A tyrosine on one of the target's helices lies amid a polar site lined with threonines, lysines and acidic side chains. The target is an HTH luxR-type domain-containing protein from Bacillales, possibly a single domain of it, and the binder is a nanobody. All structures and binding changes here come from a computer model assessing predicted interfaces, and none is measured.

Target: MKSDGKEYGLTKRELEILNLLSQGIRYKTIASKLYLSNGTVRNYASTLYDKLEVKNQEEAVQKARDTGLLS

Starting nanobody: QVQLQESGGGLVQPGGSLRLSCAASGSISSKDPVGWYRQAPGKQREPVAISFPGGNTDYAEPVKGRFTISRDNAQNKVYLQMNSLKPEDTAVYYCWLDSYRYYSESWGQGTQVTVSS

Numbering is sequential along each chain, with no antibody scheme. That tyrosine is target Tyr44, and at the start it meets all three binding loops: Pro33 of CDR1 and Phe52 of CDR2 rest against it, and Asp98 of CDR3 hydrogen-bonds to it. CDR2 follows the target from Ser37 to Thr47, while CDR3 lies along the stretch from Lys6 to Arg13.

The p.Pro53Arg, p.Ser99Thr, p.Tyr103Phe variant of the binder is predicted to lose affinity. Beforehand, Pro53 in CDR2 leans on target Thr47, and in CDR3, Ser99 grazes target Thr11 while Tyr103 covers target Thr11 and Lys12. The variant cannot be placed reliably, so there are no new contacts to compare and no single replacement to blame.

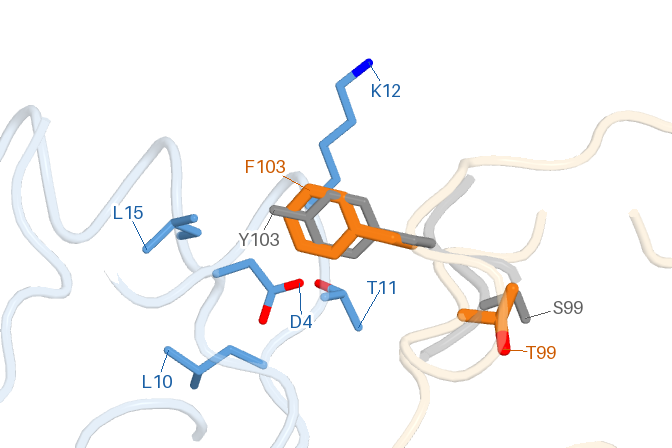
Replacements p.Tyr103Phe and p.Ser99Thr near target Thr11 and Lys12, with old side chains gray, new ones orange and target residues blue. Each close-up shows one of several predicted models, with close polar atoms joined by dashes; the description keeps to bonds found in a majority of the models.

What is modeled next is p.Asp58Tyr with p.Tyr103Ser, and it appears to impair binding severely. Asp58 in CDR2 hydrogen-bonds to target Ser37 and Thr40, including the Thr40 backbone. A bulky ring may fit this polar spot poorly, but Tyr103 shrinks at the same time, and no dependable pose emerges to separate the effects.

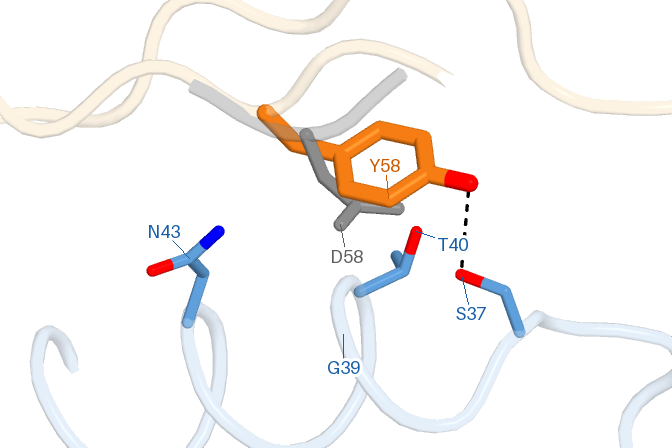
Replacement p.Asp58Tyr beside target Ser37, Gly39, Thr40 and Asn43.

The combination p.Pro33Asn, p.Asn56Lys and p.Asp98Glu is evaluated for its effect on binding, and the computed call is strongly favorable. Asn33 trades the proline's contact with target Tyr44 for a hydrogen bond to target Glu14. Where Asn56 only skimmed the surface, Lys56 in CDR2 lies against target Ser46 and forms a salt bridge with target Asp50. Glu98 gives up a hydrogen bond to target Thr11, but keeps the one to Tyr44 and rests against both residues. Elsewhere, binder Arg101 gains a backbone hydrogen bond to target Lys6. The credit is shared for now, and all three replacements enter the best design so far.

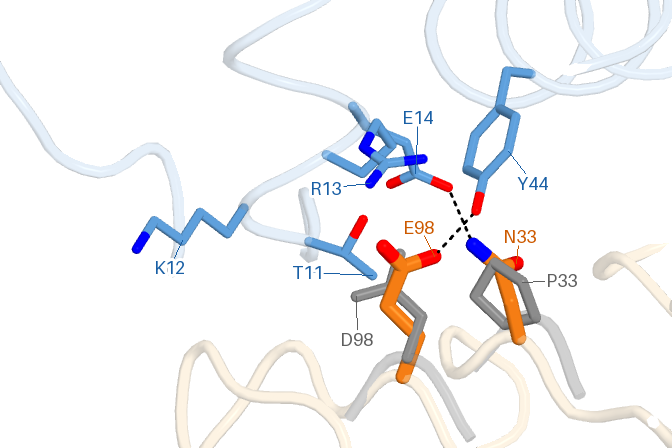
Replacements p.Asp98Glu and p.Pro33Asn with target Thr11, Arg13, Glu14 and Tyr44.

The binder with p.Phe52Arg and p.Ser99Leu should, by prediction, bind much less avidly than the best design so far. Phe52 sits against target Asn43 and Tyr44, whereas Arg52 merely brushes target Tyr35 in a different pose, and Leu99 finds no lasting contact. Losing the aromatic ring may unseat the binder, though the leucine could contribute.

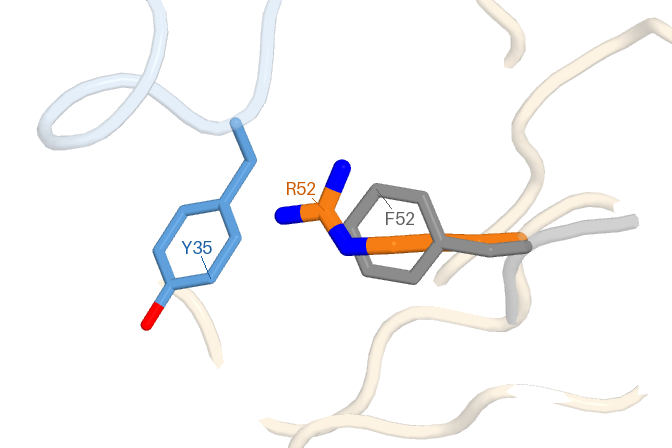
Replacement p.Phe52Arg and target Tyr35, with the earlier binder superposed on the variant's pose.

If p.Ile50Val, p.Tyr100Asp and p.Tyr103Phe were made, predicted binding would be badly compromised. Val50 loses the isoleucine's faint touch on target Thr40, and Asp100 keeps target Gly9 but lets go of Thr11. Tyr103 hydrogen-bonds to the backbone of target Asp4 and lies against Asp4, Lys6, Thr11 and Lys12; Phe103, lacking the hydroxyl, only grazes Lys12. CDR3 seems to loosen, but the responsible replacement is not isolated.

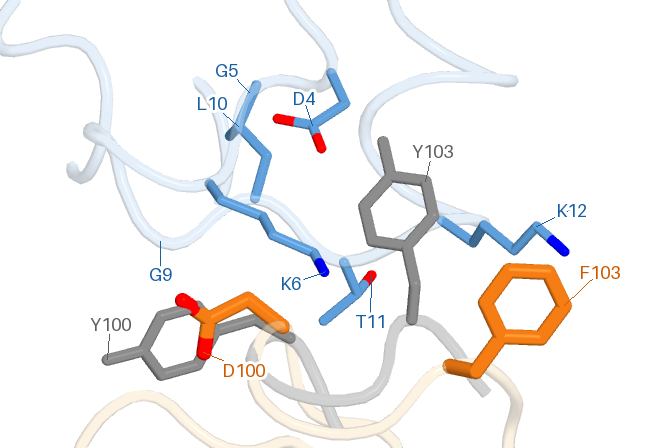
Replacements p.Tyr103Phe and p.Tyr100Asp along target Asp4, Lys6, Gly9, Thr11 and Lys12.

The p.Lys31Gln, p.Lys56Gln, p.Tyr100Gln variant is expected to lose a great deal of affinity. It removes the CDR1 lysine that lies against target Lys51, the charge that pairs with target Asp50, and the ring over target Gly9 and Thr11. With all three loops altered and the pose uncertain, any of these losses could matter.

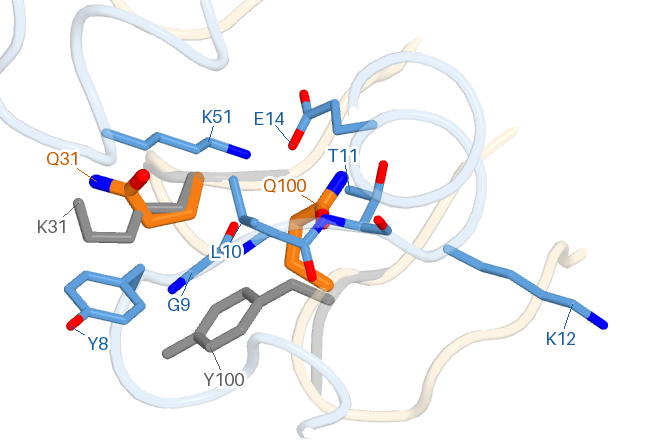
Replacements p.Tyr100Gln and p.Lys31Gln near target Gly9, Thr11 and Lys51, with the variant superposed on the earlier design's pose.

Modeled together, p.Asn33Pro, p.Lys56Asn and p.Asp58Asn appear to leave binding about the same. The two reversions remove the hydrogen bond to target Glu14 and the salt bridge to target Asp50, and Asn58 holds target Thr40 but not Ser37. In exchange, Pro33 meets target Thr11, Glu98 hydrogen-bonds to it, and Pro53 reaches target Lys51. This hints that Glu98 supplied much of the earlier gain, unless Asn58 is offsetting a loss. The variant is not carried forward.

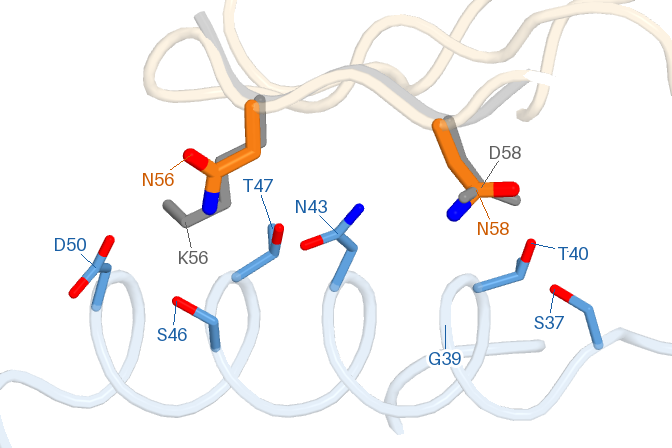
Replacements p.Asp58Asn and p.Lys56Asn with target Ser37, Thr40, Ser46 and Asp50.

On its own, p.Phe52Glu draws a strongly unfavorable computed call. The ring against target Asn43 and Tyr44 gives way to a carboxylate, and the model finds no convincing placement. A charged group that prefers water is probably a poor substitute for a flat, nonpolar face.

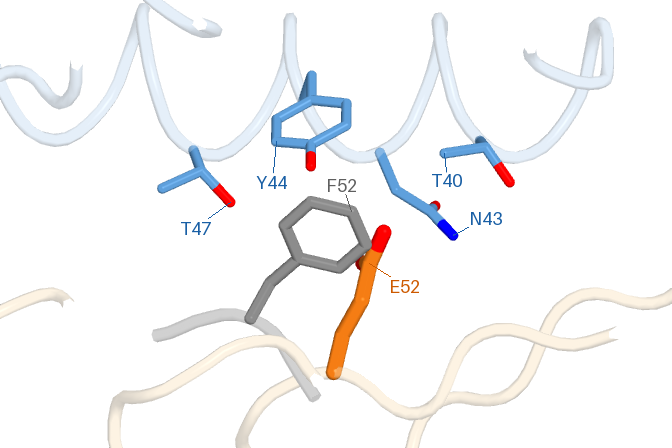
Replacement p.Phe52Glu among target Thr40, Asn43, Tyr44 and Thr47.

The binder with p.Ser99Gly is predicted to bind less avidly than the best design so far. Serine and glycine both just graze target Thr11, so the contacts do not explain the drop. Serine may help CDR3 hold its shape.

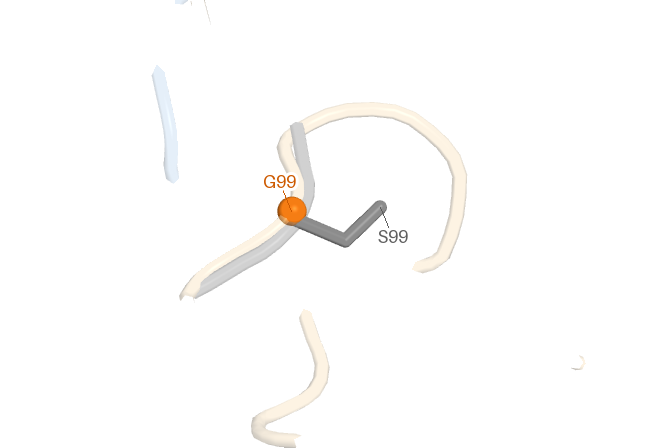
Replacement p.Ser99Gly, with no target residue close enough to be drawn.

If p.Asp58Gln were made, modeled binding would probably be improved. Gln58 stays against target Gly39 and Thr40, but exchanges the aspartate's hydrogen bonds to Ser37 and Thr40 for one to target Asn43. The longer, neutral amide seems to reach a better partner, and negative charge looks unnecessary here. Gln58 joins the best design so far.

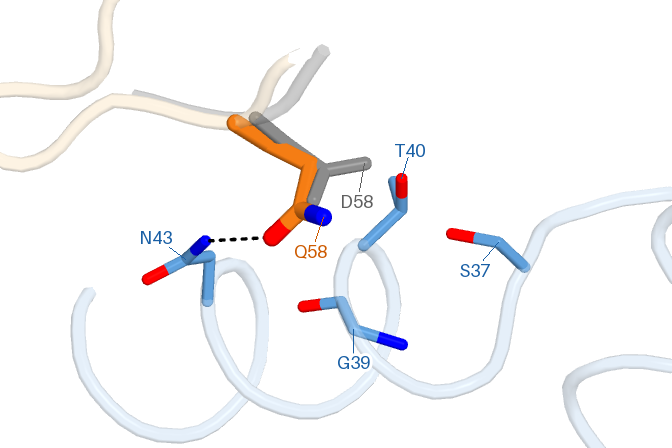
Replacement p.Asp58Gln beside target Ser37, Gly39, Thr40 and Asn43.

The p.Phe52Arg variant, now with Ser99 intact, loses much of its predicted affinity. Again the pose changes, and Arg52 leaves target Asn43 and Tyr44 for a glancing contact with Tyr35. The arginine alone is therefore enough to displace the binder in the model.

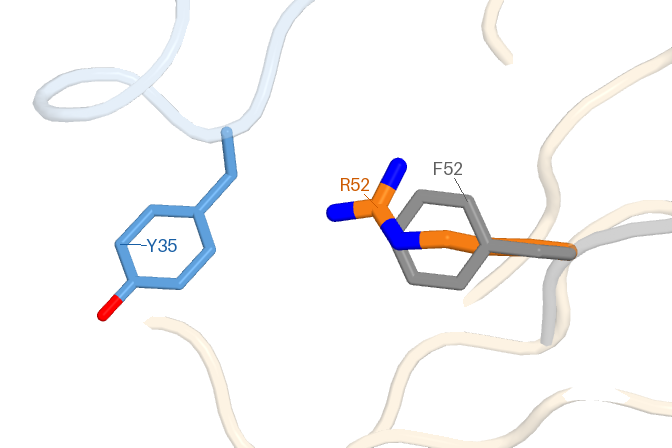
Replacement p.Phe52Arg and target Tyr35, with the preceding design overlaid on the variant's pose.

What is modeled here is p.Phe52Pro, and it appears to impair binding greatly. No trustworthy pose is found. Proline is nonpolar, but it probably cannot span target Asn43 and Tyr44 as phenylalanine does, and it may distort the CDR2 backbone.

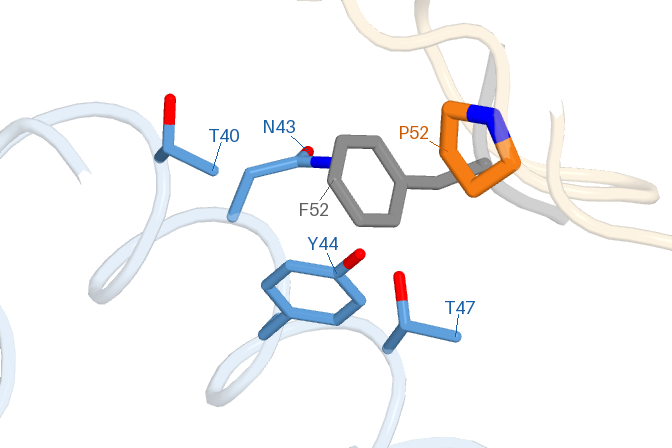
Replacement p.Phe52Pro facing target Thr40, Asn43, Tyr44 and Thr47.

For p.Lys31Thr, p.Phe52Leu and p.Trp96Phe together, the computed call is strongly unfavorable. These shorten the side chain against target Lys51, remove the ring against target Asn43 and Tyr44, and shrink a CDR3 residue at the edge of Tyr44. The placement is unreliable. The result fits a need for phenylalanine at binder position 52, but does not test leucine alone.

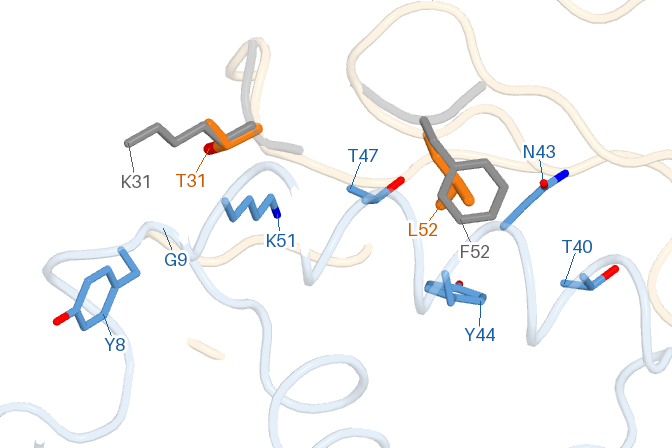
Replacements p.Phe52Leu and p.Lys31Thr near target Asn43, Tyr44 and Lys51.

The binder with p.Glu98Asp is expected to bind far less avidly than the best design so far. One methylene shorter, Asp98 contacts target Thr11 and Arg13 but loses Tyr44 altogether. Binder Glu105 gains a salt bridge to Arg13, while Tyr100 leaves target Thr11 and Arg101 loses its backbone bond to target Lys6. With charge unchanged, reach seems decisive. Aspartate did bond to Tyr44 in the starting design, so glutamate's advantage may lie in also resting against the ring.

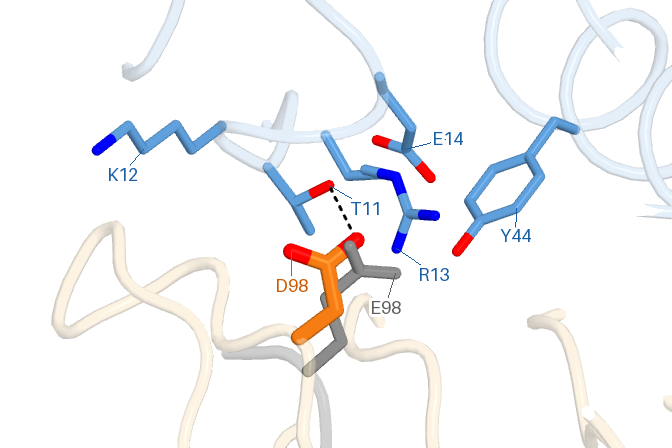
Replacement p.Glu98Asp with target Thr11, Arg13 and Tyr44.

If p.Phe52Tyr were made, predicted binding would be heavily compromised. Tyr52 still lies against target Asn43 and Tyr44. Gln58 leaves target Gly39 but gains a hydrogen bond to Thr40, and Glu98 gains one to target Thr11. These contacts do not account for the loss; perhaps the added hydroxyl is crowded or lacks a partner.

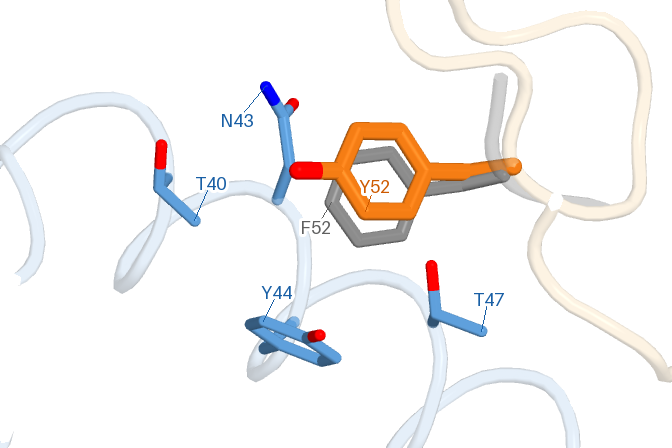
Replacement p.Phe52Tyr among target Thr40, Asn43, Tyr44 and Thr47.

The p.Lys31Thr, p.Ser99Ala variant suffers a large loss of computed affinity. Thr31 preserves the backbone hydrogen bond to target Lys51 but no longer rests against that residue, and Ala99 grazes target Thr11 as serine did. CDR3 contacts shift too: Tyr100 moves from target Thr11 to Lys6, and Arg101 and Tyr103 lose their hydrogen bonds to target Lys6 and Asp4. Either replacement could be responsible.

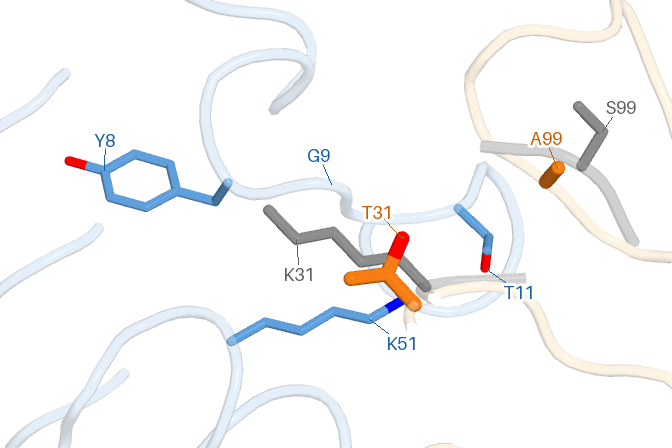
Replacements p.Lys31Thr and p.Ser99Ala with target Tyr8, Gly9, Thr11 and Lys51.

In the model, p.Tyr103Asp with p.Glu105Asp appears to enhance binding. Asp103 gives up the tyrosine's broad contact and only skims target Lys6 and Lys12, and position 105 has no persistent partner before or after. Glu98 adds a hydrogen bond to target Thr11, Tyr100 moves from Thr11 to target Leu10, and Arg101 loses its bond to Lys6. Direct contacts explain the gain poorly, though extra negative charge near the target's lysines may help. Both replacements enter the best design so far, with neither credited alone.

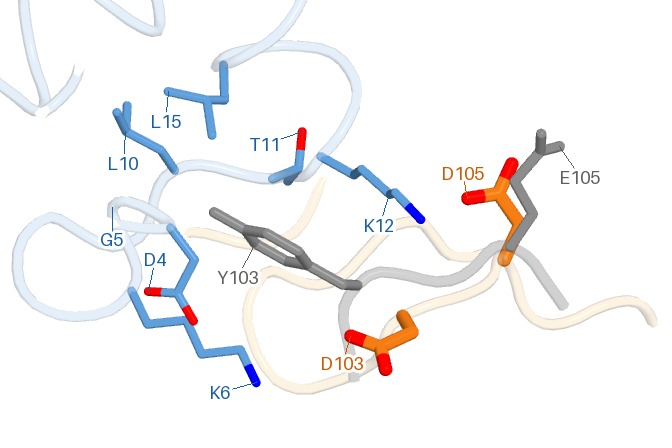
Replacements p.Tyr103Asp and p.Glu105Asp near target Asp4, Lys6, Thr11 and Lys12.

On this updated design p.Phe52Tyr is evaluated again, and the computed call is strongly unfavorable. This time the binder cannot be positioned with confidence. Even a hydroxyl added to the ring facing target Asn43 and Tyr44 seems poorly tolerated.

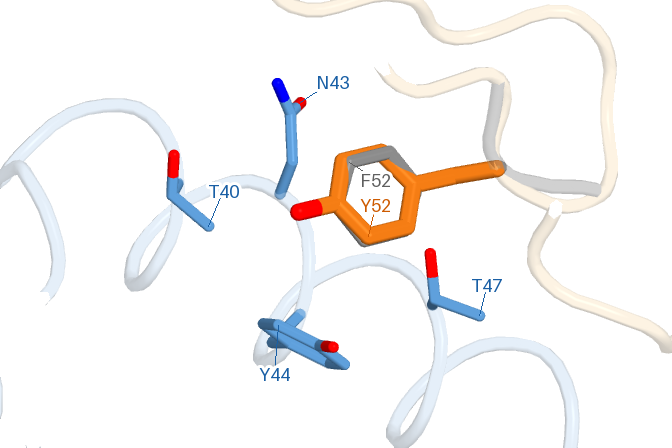
Replacement p.Phe52Tyr near target Asn43 and Tyr44, with the variant superposed on the earlier design's pose.

The best design overall carries p.Pro33Asn, p.Asn56Lys, p.Asp58Gln, p.Asp98Glu, p.Tyr103Asp and p.Glu105Asp. It is predicted to bind far better than the starting nanobody, with a confidently modeled interface.

Final nanobody: QVQLQESGGGLVQPGGSLRLSCAASGSISSKDNVGWYRQAPGKQREPVAISFPGGKTQYAEPVKGRFTISRDNAQNKVYLQMNSLKPEDTAVYYCWLESYRYDSDSWGQGTQVTVSS

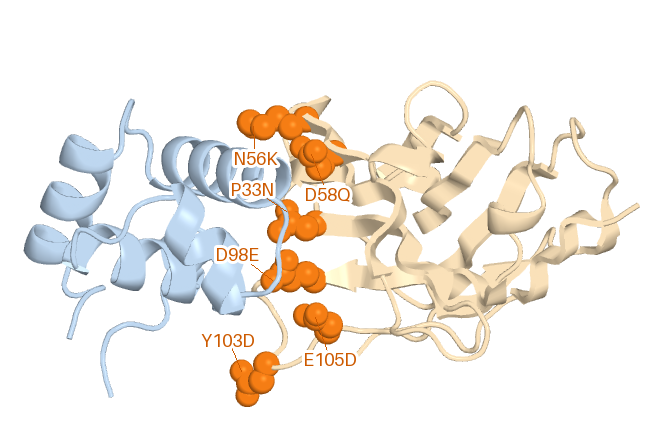
The whole final complex, with the target pale blue, the binder pale orange and side chains that differ from the start as orange spheres.

The predictions favor a binder built around target Tyr44. Binder position 52 wants phenylalanine against Asn43 and Tyr44, and position 98 wants glutamate, long enough to lie against and hydrogen-bond to both Thr11 and Tyr44. At position 58, glutamine reaching target Asn43 is preferred to aspartate.

Around this core, Lys31 and Pro53 meet target Lys51 and Thr47, the backbone of Thr57 bonds to target Asn43, and Tyr100 covers target Gly9 and Leu10, though none is tested alone. Asn33 and Lys56 offer polar partners to target Glu14 and Asp50 but may be dispensable, and aspartates at 103 and 105 are favored as a pair. The predictions argue against charge, proline or tyrosine at position 52, a shorter acid at 98, and glycine in place of Ser99, even though that serine scarcely meets the target.